Student: The site I'm looking at on iron donor protein CyaY from Buchnera aphidicola poses a mixed problem. Greasy isoleucine, leucine and phenylalanine side chains sit among polar asparagine, glutamine and threonine, with both acidic and basic residues nearby. A binder has to cover the greasy parts without leaving the polar ones unsatisfied. Here are the sequences.

Target, CyaY: MQMDNNQYHQLVDHVMLQIQNYLDFYINSHEIDCEIKYNMLIIEFKNKNQIIINKQEFLQEIWMATKDTGYHFQYKNQNWICKRTDINFWTIISQCCFLECNVPFYFNQKK

Starting binder, a nanobody: QVQLQESGGGLVQPGGSLRLSCTASESILRFLYIGWYRQISGKERELVARIIPRDDSIDYSDSVKGRFTITRDNTKNTVYLQMNSLKRGDTAVYYCNALRLGRGGDRDIWGQGTQVTVSS

Tutor: One caution first: the structures and the effects of the edits alike are computed, from models and interface scores, and no experiment has tested them. At each step, an edit is compared with the parent sequence, meaning the best design so far.

In the starting model, the binder's Leu32, Arg50 and Ile52 all lie against the target's Ile87. In CDR3, the binder's Leu101 covers the target's Tyr71 and Gln95, while its Asp106 pairs with the target's Arg84, opposite charge to opposite charge.

Student: Start with CDR1, where Arg30 faces the target's helix. Is the Arg30Tyr variant worse at binding than the parent sequence?

Tutor: No, it is predicted to be better, by a large margin, so Tyr30 joins the parent sequence. Arg30 hydrogen-bonds to the target's Gln95 through its backbone, rests on Leu99 and hydrogen-bonds to Asn102. Tyr30 keeps the backbone bond and covers Phe98 as well as Leu99, though the Asn102 bond is absent from this model. A likely reason is that an aromatic ring suits this greasy surface better than a charged chain does.

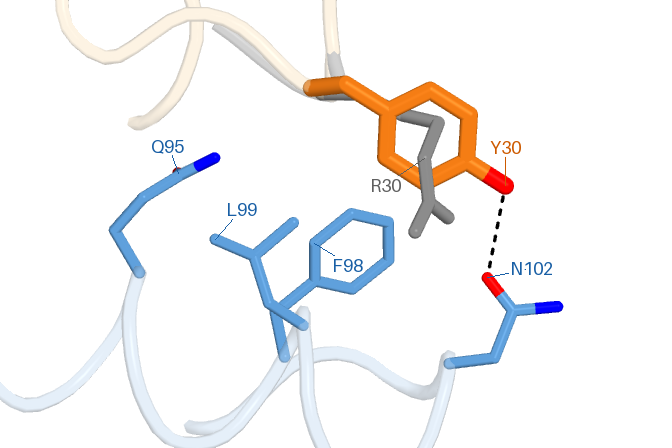
Close-up of Arg30Tyr, with the old side chain in gray, the new one in orange, and the target's Gln95, Phe98, Leu99 and Asn102 in blue. In every panel, a dashed line is a polar contact in that particular model; some don't hold up in repeat predictions, and the text doesn't count them.

Student: Next, CDR3. How is the favourability of binding affected by Arg103Tyr?

Tutor: It goes up, according to the prediction, by a clear but less dramatic amount, and Tyr103 is carried forward. Arg103 offers only a backbone hydrogen bond to the target's Asp68. Tyr103 instead lies against Asn49, Lys67 and Glu100, and hydrogen-bonds to Asn49 and Glu100. Tyrosine probably suits this polar patch because it combines a broad ring with a hydroxyl. The binder's Arg50 also gains contacts with Thr85 and Ile87, so the new ring may not account for the whole gain.

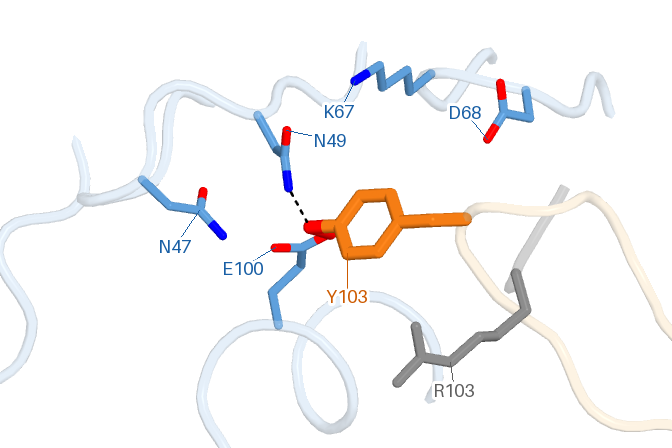
Close-up of Arg103Tyr, with the target's Asn47, Asn49, Lys67, Asp68 and Glu100.

Student: Asp55 in CDR2 hydrogen-bonds to the target's Thr91. Does the Asp55Tyr variant lose affinity for the target?

Tutor: Yes, a large loss is predicted, and Asp55 stays. This is surprising on contacts alone: Tyr55 touches Thr91, Ser94 and Tyr106 of the target, and hydrogen-bonds to Ser94 and to the backbone of Phe105. But the aspartate's bond to Thr91 is gone, and the neighbouring Arg54 of the binder no longer rests on Thr91 and Ser94. Perhaps the bulky ring pushes Arg54 aside, though the contacts don't settle it.

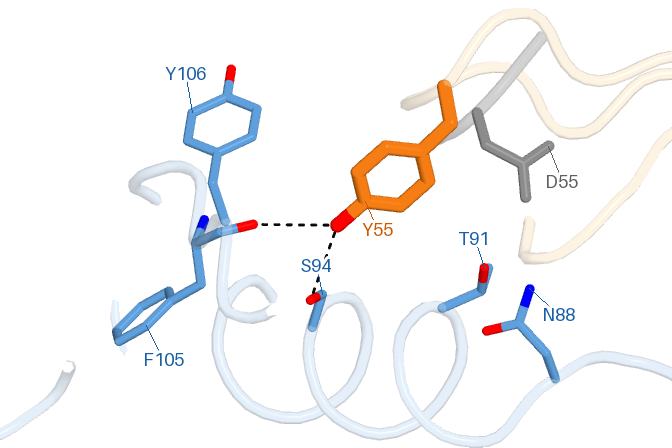
Close-up of Asp55Tyr, with the target's Asn88, Thr91, Ser94, Phe105 and Tyr106.

Student: Back in CDR1, Phe31 only grazes the target's Gln95. How does the Phe31Thr variant bind compared with the parent sequence?

Tutor: Much more weakly, by the model's estimate, so Phe31 is kept. Thr31 grazes Gln95 just as the phenylalanine does, so the contacts don't explain the drop. Threonine is smaller and has no ring, and one possibility is that Phe31 matters more for supporting the binder's own loop than for touching CyaY.

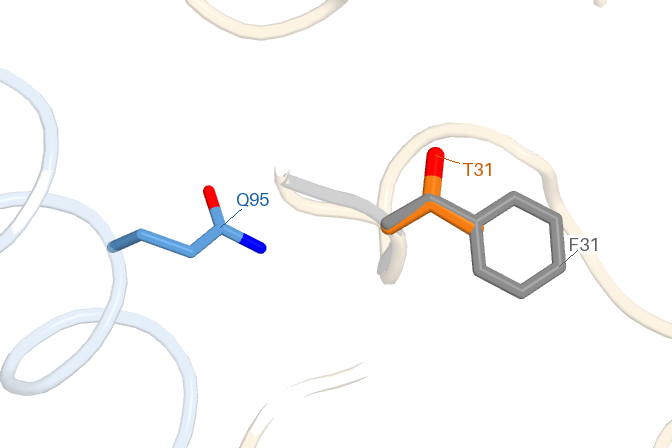
Close-up of Phe31Thr, with the target's Gln95.

Student: Arg54 in CDR2 now lies along Thr91, Ser94, Gln95 and Phe98 of the target, and hydrogen-bonds to Gln95. Does the Arg54Val variant bind more tightly than the parent sequence does?

Tutor: No, it is expected to bind far less tightly, and Arg54 remains. Val54 still touches Thr91 and Ser94, but it loses Gln95 and Phe98. The likely problem is that valine's short, nonpolar side chain cannot replace the hydrogen bond to Gln95. Elsewhere, the binder's Arg50 loses its contacts with Thr85 and Ile87, while Leu29 gains one with Phe98.

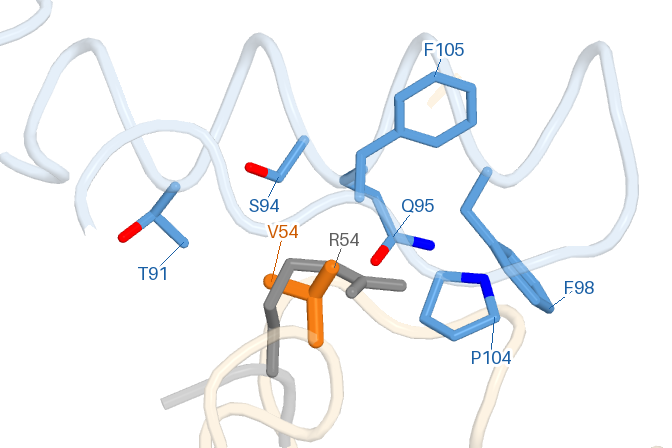
Close-up of Arg54Val, with the target's Thr91, Ser94, Gln95, Phe98, Pro104 and Phe105.

Student: Quick question about the residue beside Tyr103: does Gly104Thr make the binder bind the target better?

Tutor: Yes, predicted binding goes up, by a plain margin, and Thr104 enters the parent sequence. Its own contacts are slight: Gly104 brushes Asp68, and Thr104 brushes Lys67 and Asp68. The larger change is next door, where Tyr103 now rests on the target's Gln50, hydrogen-bonds to that residue's backbone, and makes a backbone hydrogen bond to Thr66. The added side chain may favour this placement of Tyr103, but that is an inference.

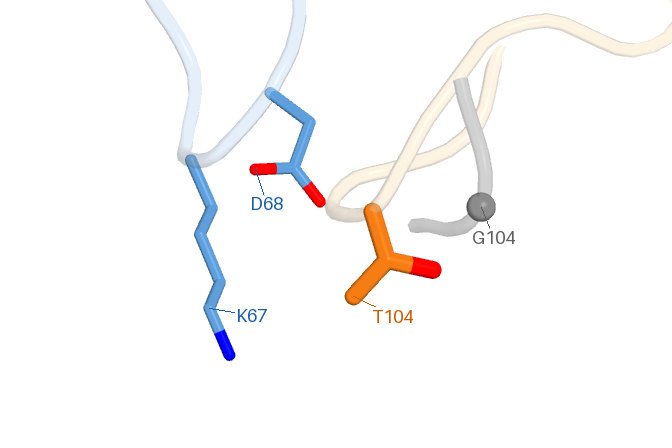
Close-up of Gly104Thr, with the target's Lys67 and Asp68.

Student: Leu29 in CDR1 hydrogen-bonds to the target's Gln95 through its backbone. Is the Leu29Arg variant worse at binding than the parent sequence?

Tutor: Yes, much worse in the prediction, so Leu29 stays. Arg29 keeps the backbone bond and even reaches Phe98. The losses are elsewhere on the binder: Tyr30 gives up a hydrogen bond to Asn102, Asp55 its bond to Thr91, and Tyr103 its contact with Asn49. A long, charged side chain in place of a greasy one probably disturbs its surroundings.

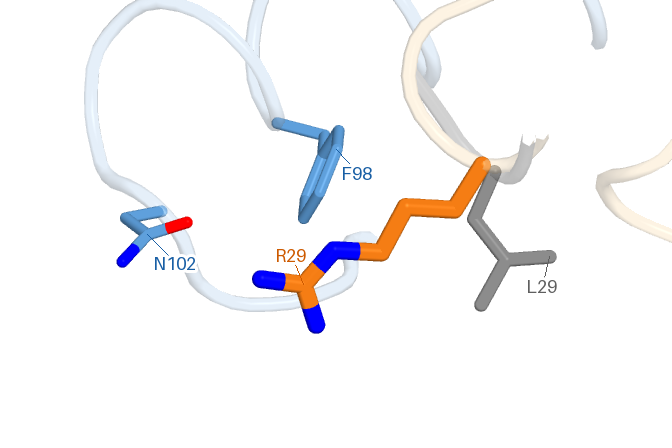
Close-up of Leu29Arg, with the target's Phe98 and Asn102.

Student: Phe31 again, but with a greasy replacement. How does Phe31Leu affect the favourability of binding?

Tutor: It goes down sharply, as computed, and Phe31 is retained. Leu31 grazes Gln95 as before, yet the binder's Tyr103 loses its contacts with Gln50 and Thr66. Leucine is greasy but not aromatic, so the ring itself may be what matters here. That would fit the threonine result too, although the direct contacts explain neither.

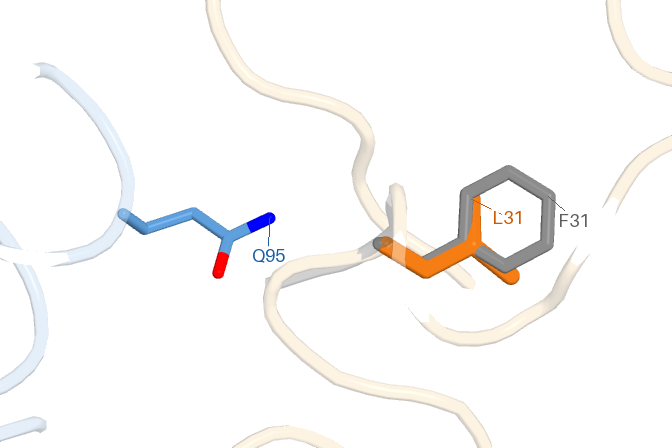
Close-up of Phe31Leu, with the target's Gln95.

Student: What about a small residue at 29? Does the Leu29Ser variant lose affinity for the target?

Tutor: Yes, a large loss is predicted, and the parent sequence is unchanged. Ser29 keeps the backbone hydrogen bond to Gln95, so that bond alone is not enough. The binder's Tyr103 loses contact with Asn49 and Gln50. Serine and arginine differ greatly in size, but both put a polar group where leucine is greasy, which may be the shared fault.

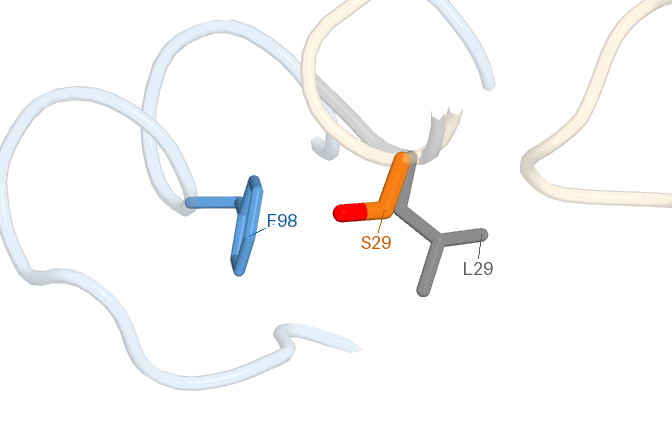
Close-up of Leu29Ser, with the target's Phe98.

Student: Arg54 currently rests on the target's Thr91 and Ser94 and hydrogen-bonds to Gln95. How does the Arg54Ser variant bind compared with the parent sequence?

Tutor: Far more weakly, the prediction says, so Arg54 stays. The model gives no dependable placement for this variant, so serine's contacts can't be read. Serine is polar, but it is probably too short to do the arginine's work.

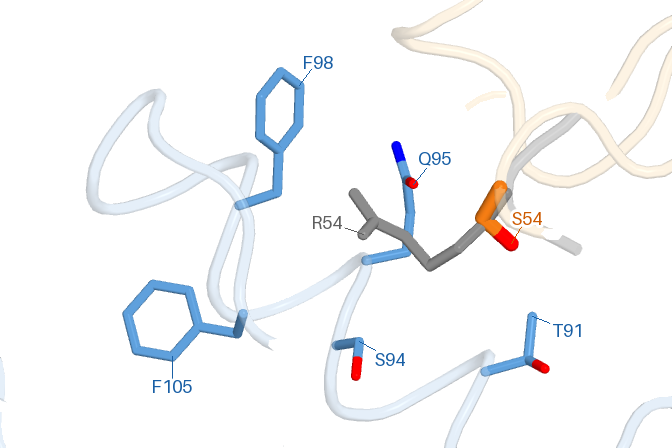
Close-up of Arg54Ser, with the target's Thr91, Ser94, Gln95, Phe98 and Phe105.

Student: Leu32 in CDR1 sits against the target's Ile87, Ile92 and Gln95. Does the Leu32Tyr variant bind more tightly than the parent sequence does?

Tutor: No, much less tightly by prediction, and Leu32 is kept. The variant's pose is too uncertain to interpret in detail. Leucine already fits against two isoleucines, and the larger tyrosine may simply not have room.

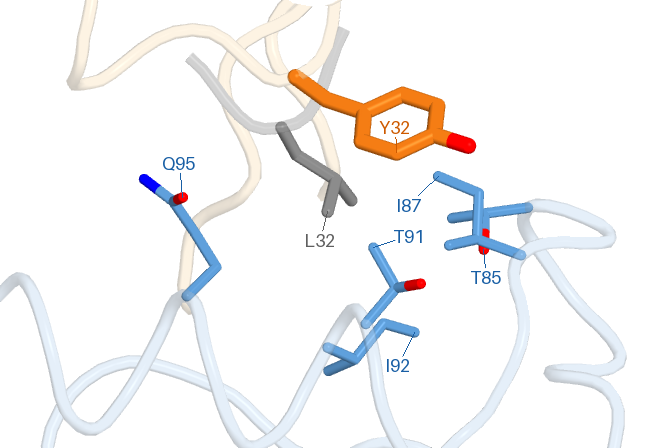
Close-up of Leu32Tyr, with the target's Thr85, Ile87, Thr91, Ile92 and Gln95.

Student: Quick one: does Tyr103Ile make the binder bind the target better?

Tutor: No, it is predicted to bind far worse, so Tyr103 holds its place. The tyrosine lies across Asn49, Gln50, Thr66 and Lys67, with hydrogen bonds to the backbone of Gln50 and, from its own backbone, to Thr66 and Lys67. Ile103 does little more than brush Asp68. Isoleucine has neither ring nor hydroxyl, a likely handicap on such a polar patch.

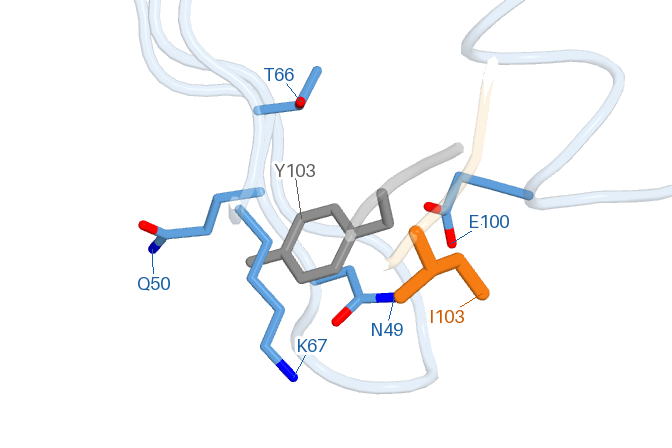
Close-up of Tyr103Ile, with the target's Asn49, Gln50, Thr66, Lys67 and Glu100.

Student: Tyr30 now touches the target's Phe98 and Leu99 and hydrogen-bonds to Asn102. Is the Tyr30Gln variant worse at binding than the parent sequence?

Tutor: Yes, worse by a wide margin in the computed ranking, and Tyr30 stays. Gln30 keeps only the backbone hydrogen bond to Gln95. Glutamine is polar and has no ring, so it probably makes a poor cover for Phe98 and Leu99.

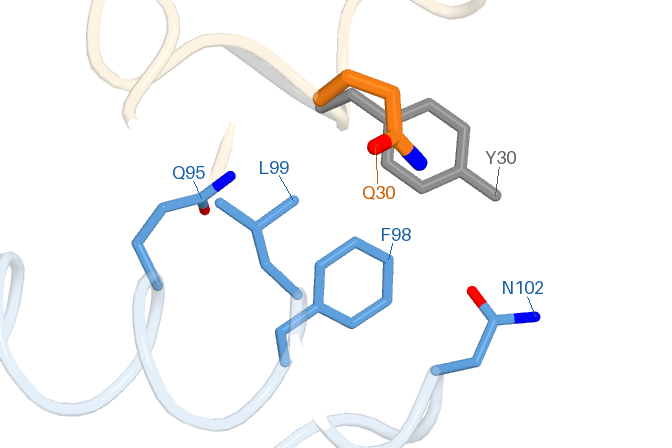
Close-up of Tyr30Gln, with the target's Gln95, Phe98, Leu99 and Asn102.

Student: Lysine would keep the positive charge at 54. How is the favourability of binding affected by Arg54Lys?

Tutor: It goes down, and the predicted drop is large, so the arginine remains. Lys54 still rests on Thr91 and Ser94, but it hydrogen-bonds to the backbone of Phe105 rather than to Gln95. The binder's Tyr103 also loses contact with Asn49 and Gln50. Positive charge alone seems not to be enough here.

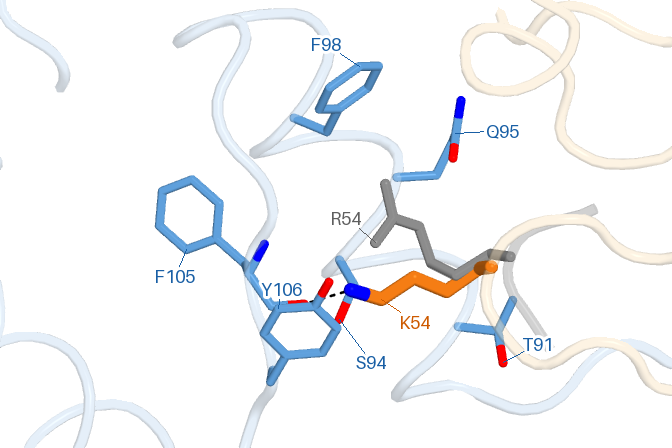
Close-up of Arg54Lys, with the target's Thr91, Ser94, Gln95, Phe98, Phe105 and Tyr106.

Student: In CDR3, Leu101 covers the target's Tyr71 and Gln95. Does the Leu101Arg variant lose affinity for the target?

Tutor: Yes, heavily, according to the prediction, and Leu101 is kept. No reliable pose emerges, so the arginine's contacts are unknown. A plausible cause is that a long, charged side chain replaces a compact, greasy one.

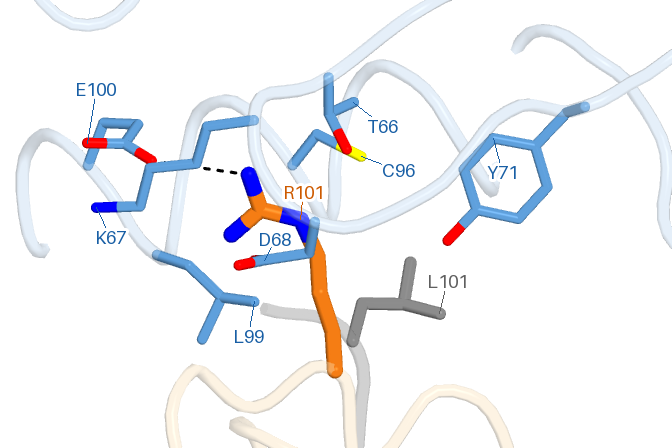
Close-up of Leu101Arg, with the target's Thr66, Lys67, Asp68, Tyr71, Cys96, Leu99 and Glu100.

Student: Tryptophan is greasier than tyrosine. How does the Leu32Trp variant bind compared with the parent sequence?

Tutor: Much more weakly, as modelled, so Leu32 stays. Again the placement is too uncertain to say which contacts with Ile87, Ile92 and Gln95 survive. Tryptophan and tyrosine are both much bulkier than leucine, so size is the likeliest common problem.

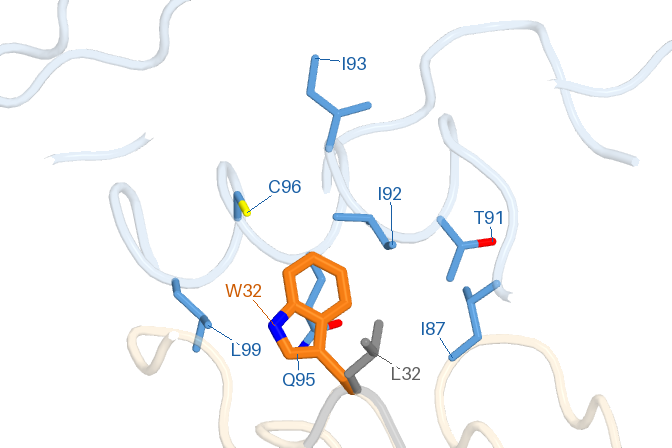
Close-up of Leu32Trp, with the variant laid onto the earlier design's pose and the target's Ile87, Thr91, Ile92, Ile93, Gln95, Cys96 and Leu99.

Student: Phe98 is close to position 54. Does the Arg54Phe variant bind the target more tightly than the parent sequence does?

Tutor: No, far less tightly, the model predicts, and Arg54 stays. The pose can't be trusted in detail. Phenylalanine has bulk, but it lacks the charge and the hydrogen-bonding ability that arginine uses with Gln95, which probably counts against it.

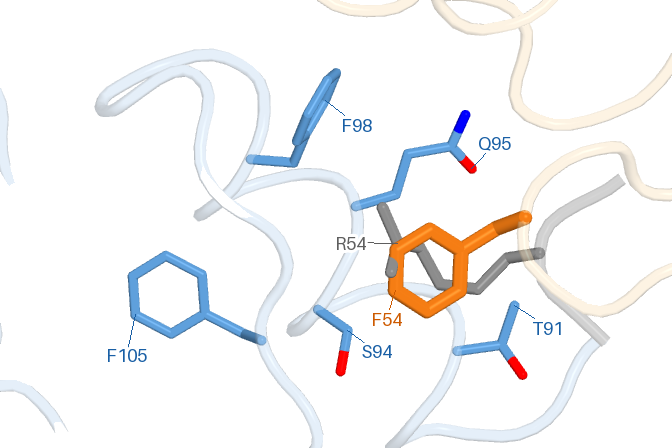
Close-up of Arg54Phe, with the target's Thr91, Ser94, Gln95, Phe98 and Phe105.

Student: Quick question on a smaller change at 55: does Asp55Ser make the binder bind the target better?

Tutor: No, predicted binding is far worse, and Asp55 is retained. Ser55 only skims Thr91, without the aspartate's hydrogen bond. The binder's Arg54 gains contact with Phe98, but Tyr103 loses Asn49 and Gln50. Serine lacks aspartate's negative charge, and that may be part of the reason.

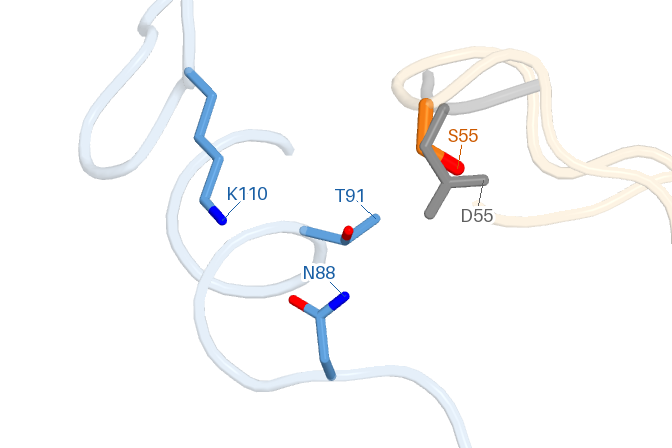
Close-up of Asp55Ser, with the target's Asn88, Thr91 and Lys110.

Student: So which design comes out best overall?

Tutor: The parent sequence that carries Arg30Tyr, Arg103Tyr and Gly104Thr. It is predicted to be far better than the starting design.

Final binder: QVQLQESGGGLVQPGGSLRLSCTASESILYFLYIGWYRQISGKERELVARIIPRDDSIDYSDSVKGRFTITRDNTKNTVYLQMNSLKRGDTAVYYCNALRLGYTGDRDIWGQGTQVTVSS

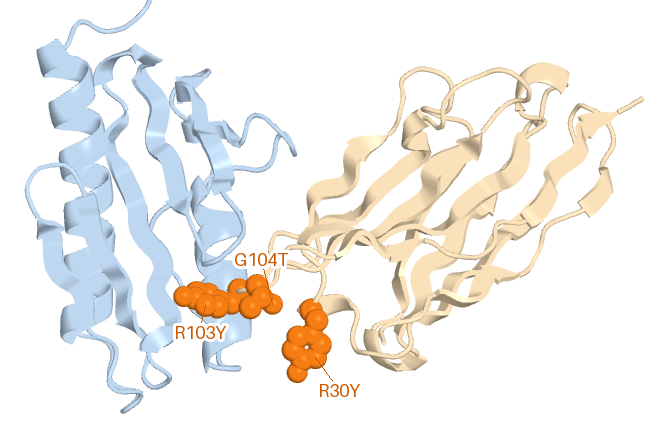
The whole final complex, with the target in pale blue, the binder in pale orange, and the side chains that differ from the start as orange spheres.

Student: What does this target want from a binder, then?

Tutor: The predictions favor matching each patch with its own chemistry. Facing Phe98 and Leu99, position 30 wants an aromatic ring: tyrosine outranks both arginine and glutamine. Position 103 also favors tyrosine, which can cover the polar patch around Asn49, Gln50, Thr66 and Lys67 while hydrogen-bonding to it. Threonine at 104 seems to help, perhaps through its neighbour.

Tyrosine is no cure-all, though. At 32, against Ile87 and Ile92, the predictions favor compact, greasy leucine over larger rings. Leucine also looks best at 101, where only arginine was tried. At 54, keep arginine: shorter, greasy, aromatic and even lysine replacements all rank far lower, and none is seen to keep the bond to Gln95. At 55, keep aspartate, whose bond to Thr91 neither tyrosine nor serine reproduces.

Positions 29 and 31 deserve caution. Leucine and phenylalanine are strongly favored there, yet their direct contacts don't explain why. Arg50, Ile52 and Asp106 also make contacts worth preserving, but no edit tests them. Above all, avoid judging an edit only by the contacts it adds: Asp55Tyr gains several and is still predicted to bind far more weakly.